Designing an antibody Fv against a SAP domain-containing protein

The target is a SAP domain-containing protein from Dothideomycetes: MAPTPSTTPSKTTNTTPKVPASSAASPGKEEIKDRLNRQENRTKAVNTNNIARVTNSQLTSADEKLQPLYSLKTNRPLDNFPPTAKNISRLSDIQLDAMLSGLEADRTGSKEQKVERLRMHLGLKPNPP

The starting Fv, numbered sequentially along each chain, is: VH: QVQLQESGPGLVKPSETLSLTCTVSGGSISSSLFYYSWIRQHPGKGLEWIGYILHDGGANYNPSLKSRVTISVDTSKNQFSLKLSSVTAADTAVYYCAGRRPIPPPGPDPPRGVWGQGTTVTVSS VL: DIQMTQSPSSLSASVGDRVTITCRASQSIYDDLNWYQQKPGKAPKLLIYAADILQSGVPSRFSGSGSGTDFTLTISSLQPEDFATYYCQQNQYSPAAFGQGTKVEIK

Here is the predicted structure of the unmutated complex.
């Protein structure tokens, strides 16, 4: 179930996702706390990445420093983040998969397709053919 | 120190599904950015990479095997697994699991990966 | 897929010899190449990663060189424990292809 973006619903109380099946126990206090923490981390990372993407979209040279993106899963900078756009094409398939996983992005396709997908998440223009 | 151990049946009949499990000890699979791989070695032959899986369940497979292979992770059991469907005698091999740390520190450092000792799987009637 | 070609497929050498094994990739893998040693009945052991970086605990008689498509593993003075099969592996593209191996045997 995807979270609905809402900071202050005016007329409704927050609802927790329902757990299916009668054999499943209701989530404990610790499970609910963990879900709220993950949702908070995700929201912070989305906000950080939106700002970074705008900044990166204004870069004019592949040698300029990229603003790093943050993992939606941990709210920490992506590991092995390339320092400039020039470095993106040298990332390995495994490095690209890890970064796209942290961005909750599609990881299918060739290495070149993954590079273009990462460039889009970074706010960069498509790499010319 | 992280250690890996393969387990599963050593004999599988043709057309059935080969199912192997790799148990991780000395570390947690749920740590971010771990990569876990399956590699096999046919008798008297070299190494063939099968695929890898991230701790979150995302997988990448060798295209030659992709239609028959599934790699999965069970973080609650600290295990990852290989299923290879519709096996033939050509799938007879030693199967290795391997794991890699999420980020190497700068400079020369402890191994980027650890390998299990391997398990022999024979596909025979 | 990246094809990795090792040469020679086997060689015979004596203790003390200098041994050179080459590995060629079908396209540039930058420096993303590993060298492994495998003895019979054992899992492969990482010797060198990133083309020329010696893994901790590996003797200094092992060295690697190369970038792009052409890579070399050198053993400066072969020791009795070095008789094994050696594999290169590219790690830039999936599938992470291995070379076919080079068996180093006692002369």

None of these binders has been made or tested; structures and outcomes alike are predictions.

How would binding shift with glycine in place of heavy-chain Leu33 and asparagine in place of light-chain Tyr30? It would probably not shift. In CDR-H1, Leu33 rests against target Asp79, whereas glycine hydrogen-bonds to it through the backbone. In CDR-L1, asparagine keeps the tyrosine's contact with target Arg90. New contacts nearby, including a hydrogen bond from heavy-chain Ser32 to target Asp79, may offset the lost bulk. The starting Fv remains the parent sequence, the one on which further swaps are made.

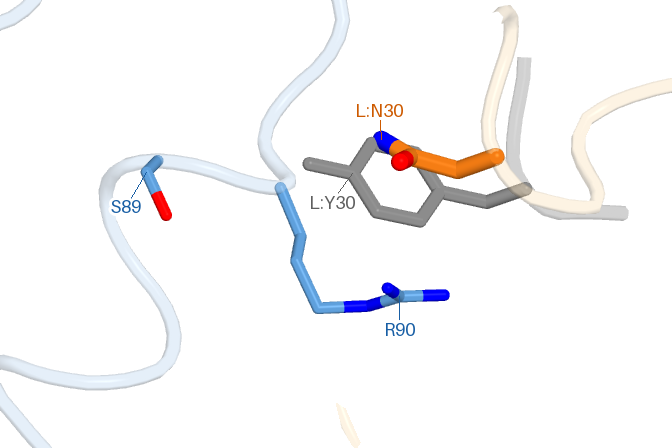
Asparagine in place of light-chain Tyr30 near target Ser89 and Arg90, with the old side chain gray, the new one orange and target residues blue. In every panel, a dashed line is a polar contact in that particular model; the text counts only contacts that most of the models share.

Is binding impaired by asparagine in place of heavy-chain Leu33? No, it is predicted to be preserved. Asparagine only grazes target Asp79, so the leucine's closer contact with that charged residue seems to contribute little. The parent sequence stays as it is.

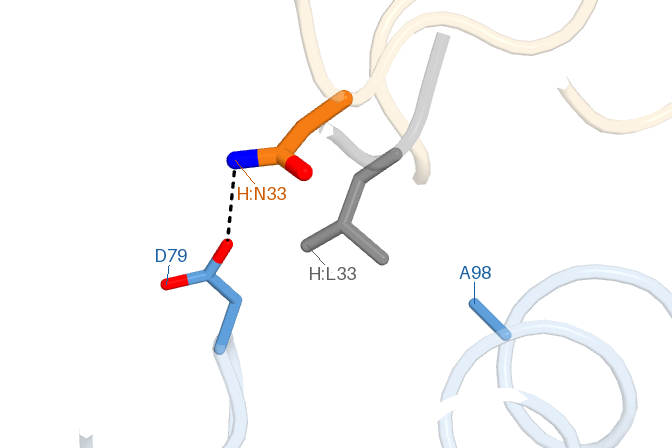
Asparagine in place of heavy-chain Leu33, with target Asp79 and Ala98.

Does alanine in place of heavy-chain Gly58 improve binding, or is it a liability? It improves predicted binding. Glycine at this CDR-H2 position hardly reaches target Arg107, but alanine settles against it, and the backbone of heavy-chain Ala59 gains a hydrogen bond to the same arginine. Heavy-chain Leu54 also meets target Ala98, and light-chain Gln92 meets target Lys111. The added methyl group may fill a small gap while steadying the loop. Ala58 joins the parent sequence.

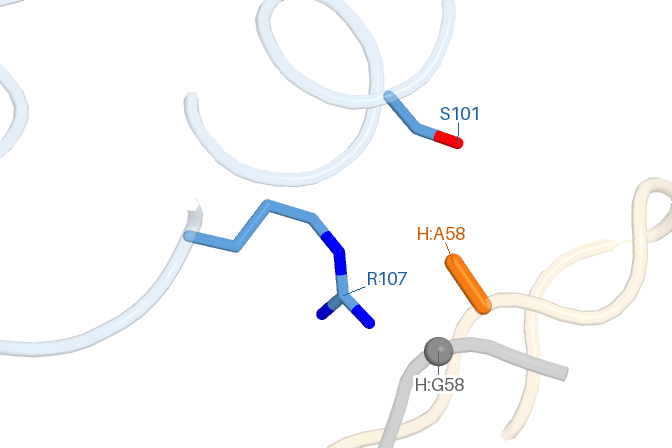
Alanine in place of heavy-chain Gly58, with target Ser101 and Arg107.

Weaker or stronger: the binder with asparagine in place of heavy-chain Tyr35 and threonine in place of heavy-chain Asp109? Weaker, by prediction. Position 35 in CDR-H1 still touches target Ile94, but a small polar amide probably covers that hydrophobic side chain less well than an aromatic ring. Position 109 in CDR-H3 has no lasting contact before or after, though it could affect the loop's shape. Neither swap is kept.

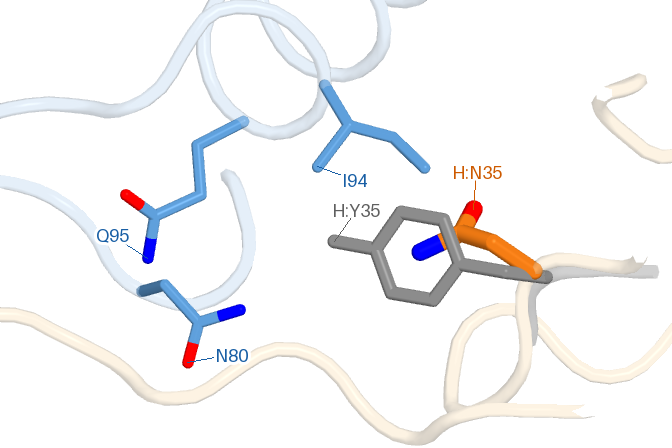
Asparagine in place of heavy-chain Tyr35, with target Asn80, Ile94 and Gln95.

Should I expect asparagine in place of heavy-chain Leu54 and serine in place of heavy-chain Ala58 to leave binding intact, or change it? Expect a change, much for the worse. In the parent sequence, Leu54 lies against target Asp97 and Ala98, and Ala58 against target Arg107. This design cannot be placed reliably on the target, so its contacts are unknown. Making both side chains polar may undermine the close fit of CDR-H2, and the swaps are dropped.

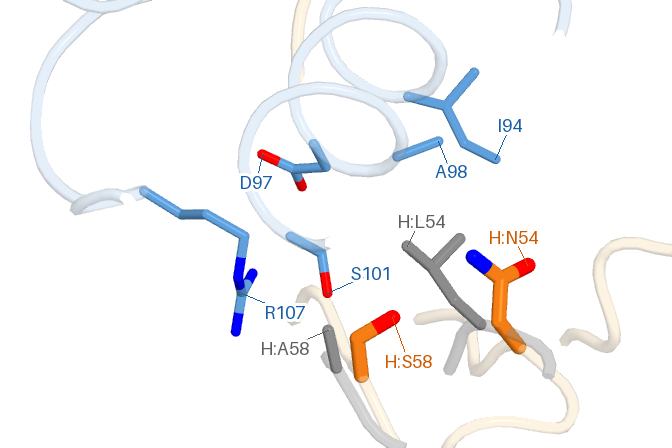
Asparagine in place of heavy-chain Leu54 and serine in place of heavy-chain Ala58, laid onto the earlier pose beside target Ile94, Asp97, Ala98, Ser101 and Arg107.

How would binding shift with methionine in place of heavy-chain Tyr35 and asparagine in place of heavy-chain Asp56? It would likely weaken sharply. Tyr35 covers target Ile94, while Asp56 in CDR-H2 forms a salt bridge with target Lys73 and a hydrogen bond with target Ser101. No trustworthy arrangement emerges for the new design. Methionine lacks the flat ring and asparagine lacks the charge, and either loss could matter. The parent sequence stands.

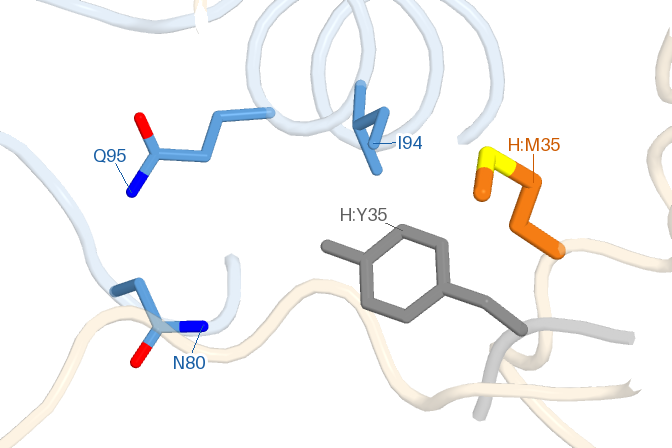
Methionine in place of heavy-chain Tyr35, with target Asn80, Ile94 and Gln95.

Is binding impaired by serine in place of heavy-chain Ala58 and leucine in place of light-chain Ser94? Yes, it is predicted to be impaired. Serine trades the alanine's contact with target Arg107 for a hydrogen bond to target Ser101. Leucine, in CDR-L3, still rests on target Asp93, keeps the backbone hydrogen bond to it, and also reaches target Ile94. Light-chain Tyr93 loses a hydrogen bond to target Glu112. Giving up the arginine contact is a plausible cost, but the two swaps cannot be judged separately, and both are set aside.

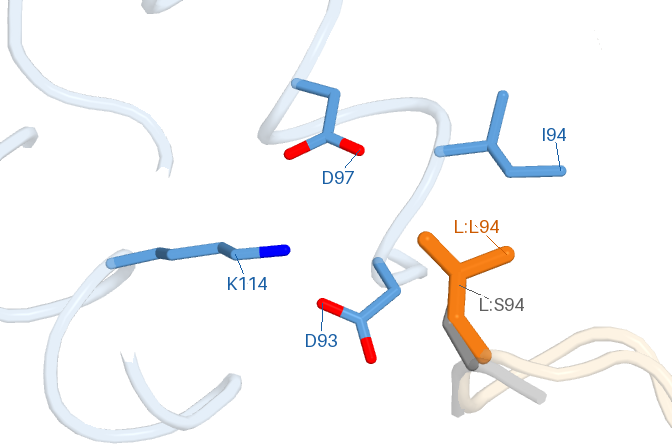
Leucine in place of light-chain Ser94, with target Asp93, Ile94, Asp97 and Lys114.

Do threonine in place of heavy-chain Ala59 and leucine in place of heavy-chain Pro102 improve binding, or are they a liability? They improve computed binding. Position 59 keeps its backbone hydrogen bond to target Arg107. In CDR-H3, where proline has no stable contact, the leucine's backbone hydrogen-bonds to target Asn80. Removing proline frees a backbone NH and relaxes the chain, which may let the loop approach, although either swap could supply the gain.

Heavy-chain Leu54 and Ile103 also gain contact with target Ile94 and Asp79, respectively. Light-chain Gln92 parts from target Lys111, and light-chain Tyr93 again loses its bond to target Glu112, so that bond appears dispensable. Both swaps enter the parent sequence.

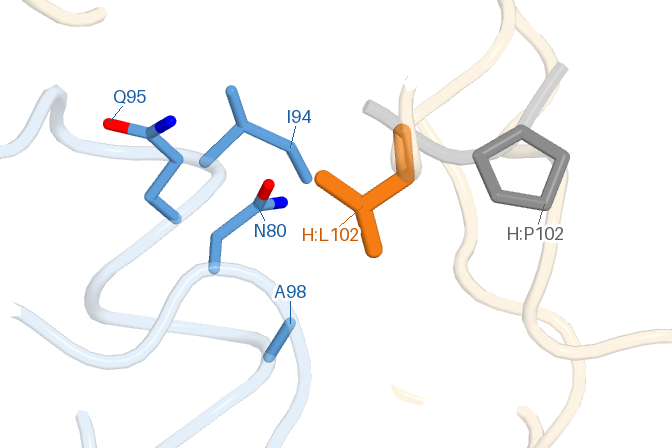
Leucine in place of heavy-chain Pro102, with target Asn80, Ile94, Gln95 and Ala98.

Weaker or stronger: the binder with glycine in place of heavy-chain Asp56 and glutamine in place of heavy-chain Leu102? Far weaker, as modelled. Glycine gives up the links to target Lys73 and Ser101. The Fv sits differently, with Gln102 leaving target Asn80 to lie against target Met120 and hydrogen-bond through its backbone to target His121. Losing the charged anchor may contribute to the move. Neither swap is carried forward.

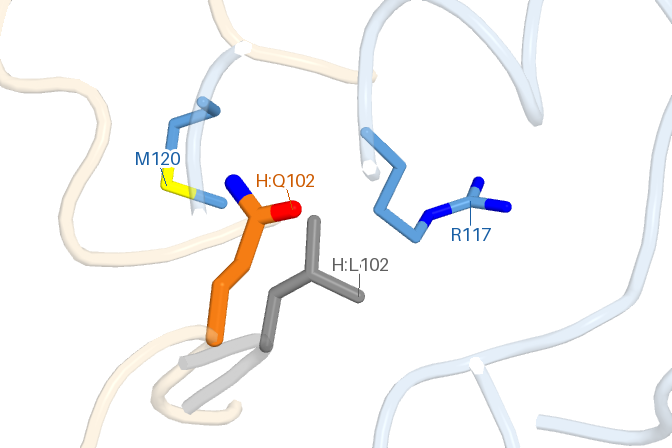
Glutamine in place of heavy-chain Leu102 near target Arg117 and Met120, with the old binder laid onto the new pose.

Should I expect serine in place of heavy-chain Leu54 and glutamate in place of heavy-chain Ala58 to leave binding intact, or change it? Expect a large change for the worse. Leu54 spans target Ile94, Asp97 and Ala98, a surface that serine is probably too small and polar to cover. Glutamate could in principle pair with target Arg107, which Ala58 touches, but there is no dependable structure to show such a pairing. The parent sequence is unchanged.

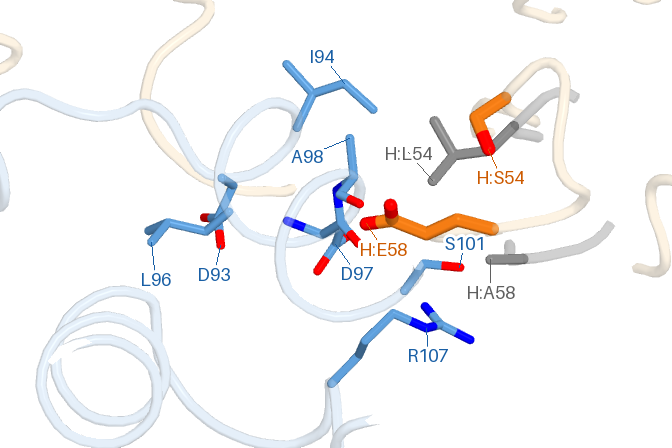
Serine in place of heavy-chain Leu54 and glutamate in place of heavy-chain Ala58, laid onto the earlier pose near target Ile94, Asp97, Ala98 and Arg107.

How would binding shift with alanine in place of heavy-chain Asp56 and arginine in place of light-chain Ser94? It would probably weaken greatly. Alanine cannot reproduce the aspartate's bonds to target Lys73 and Ser101. Arginine complements target Asp93 in charge, yet may be too bulky where serine fits closely against it. The design's placement is too uncertain to confirm either explanation, and it is discarded.

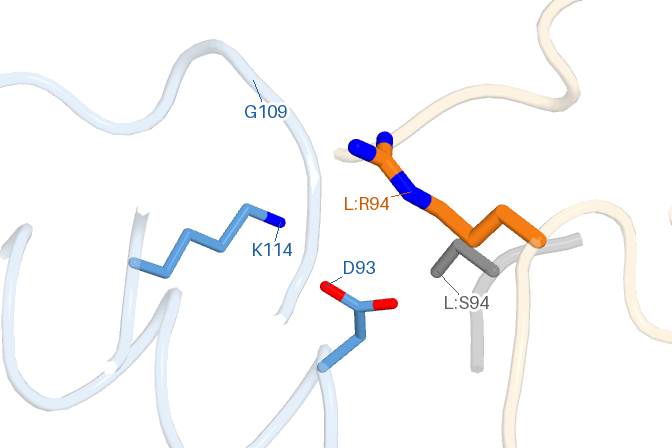
Arginine in place of light-chain Ser94, laid onto the earlier pose beside target Asp93, Gly109 and Lys114.

Is binding impaired by asparagine in place of light-chain Tyr93 and arginine in place of light-chain Ser94? Yes, severely, according to the prediction. These swaps remove the ring that leans on target Lys111 and enlarge the residue beside target Asp93. The new contacts cannot be determined, but crowding, or repulsion from target Lys114, may add to the loss of the ring. The parent sequence keeps both original residues.

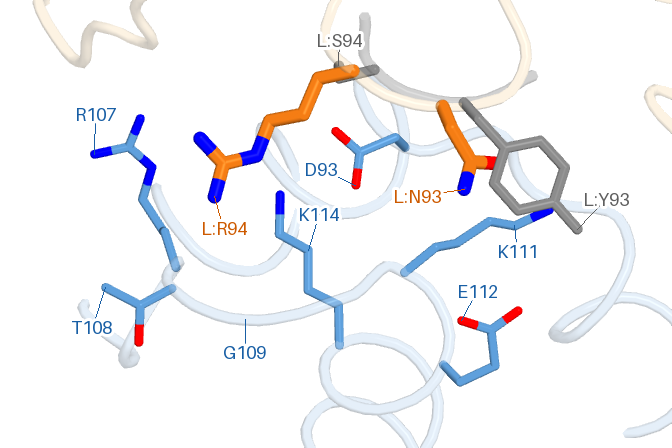
Asparagine in place of light-chain Tyr93 and arginine in place of light-chain Ser94, near target Asp93, Lys111, Glu112 and Lys114.

Does threonine in place of light-chain Ser94 improve binding, or is it a liability? Neither; it is predicted to be neutral. Threonine retains the serine's close fit and backbone hydrogen bond with target Asp93, and adds a side-chain hydrogen bond to it. The contacts do not explain why this brings no clear benefit. The parent sequence retains serine.

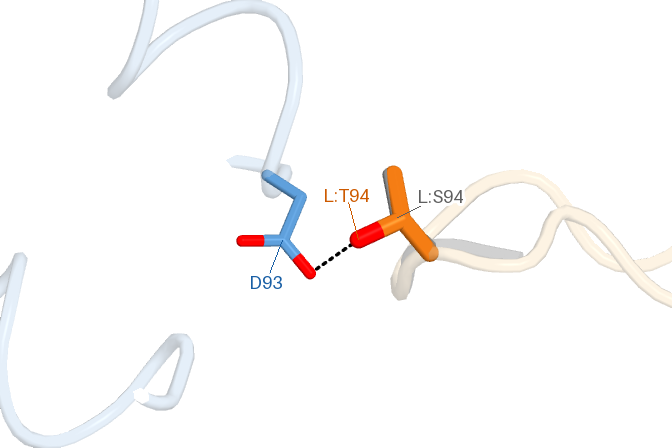
Threonine in place of light-chain Ser94, with target Asp93.

Weaker or stronger: the binder with threonine in place of light-chain Ser94 and leucine in place of light-chain Ala96? Stronger, by prediction. Threonine again adds its hydrogen bond to target Asp93. Further along CDR-L3, alanine has no regular contact, while leucine just brushes target Ile94, and the Fv shifts on the target. Since threonine alone is neutral, the leucine appears to make the difference, by itself or together with threonine. So faint a contact explains little, and the benefit may come from the adjusted fit. Both swaps are kept.

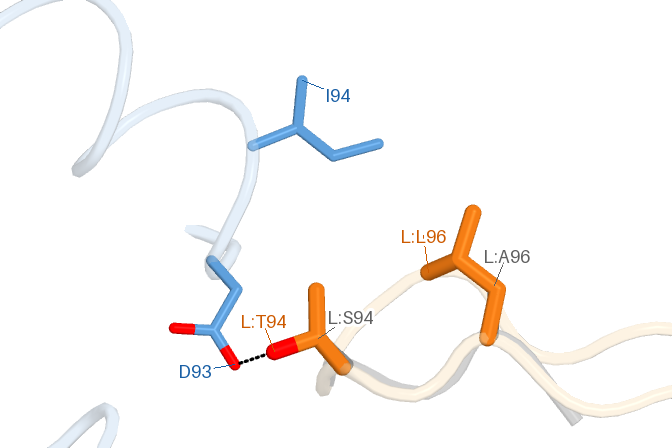
Threonine in place of light-chain Ser94 and leucine in place of light-chain Ala96, with target Asp93 and Ile94.

This design is the best overall, with a confidently modelled interface and far better predicted binding than the starting Fv. It carries heavy-chain Ala58, Thr59 and Leu102 and light-chain Thr94 and Leu96.

Its sequence is: VH: QVQLQESGPGLVKPSETLSLTCTVSGGSISSSLFYYSWIRQHPGKGLEWIGYILHDGATNYNPSLKSRVTISVDTSKNQFSLKLSSVTAADTAVYYCAGRRLIPPPGPDPPRGVWGQGTTVTVSS VL: DIQMTQSPSSLSASVGDRVTITCRASQSIYDDLNWYQQKPGKAPKLLIYAADILQSGVPSRFSGSGSGTDFTLTISSLQPEDFATYYCQQNQYTPLAFGQGTKVEIK

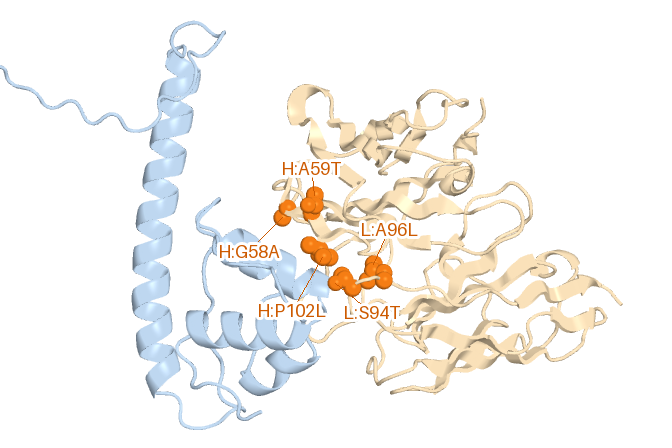
The final complex, with the target pale blue, the binder pale orange and the side chains that differ from the start as orange spheres.

What does this target want from a binder? The predictions favor aromatic and nonpolar cover for the target helix bearing Ile94, Asp97 and Ala98, supplied by heavy-chain Tyr35, Tyr52 and Leu54. Polar partners surround it: heavy-chain Tyr52 and Asn60 hydrogen-bond to target Asp97, acidic heavy-chain Asp56 engages target Lys73 and Ser101, and the backbone of heavy-chain Thr59 holds target Arg107. Light-chain Gln92 and a small hydroxyl-bearing residue at light-chain 94 secure the target stretch from Arg90 to Asp93, flanked by light-chain Tyr30 on target Arg90 and light-chain Tyr93 on target Lys111.

The predictions also favor alanine at heavy-chain 58, heavy-chain Thr59 together with Leu102, and light-chain Leu96 alongside Thr94, while heavy-chain 33 tolerates change. They disfavor designs that remove the charge at heavy-chain 56, make heavy-chain 54 or 58 polar, strip the ring from heavy-chain 35 or light-chain 93, or put a bulky residue at light-chain 94. Each of these cautions rests on paired swaps, so the cost of any single one remains an inference.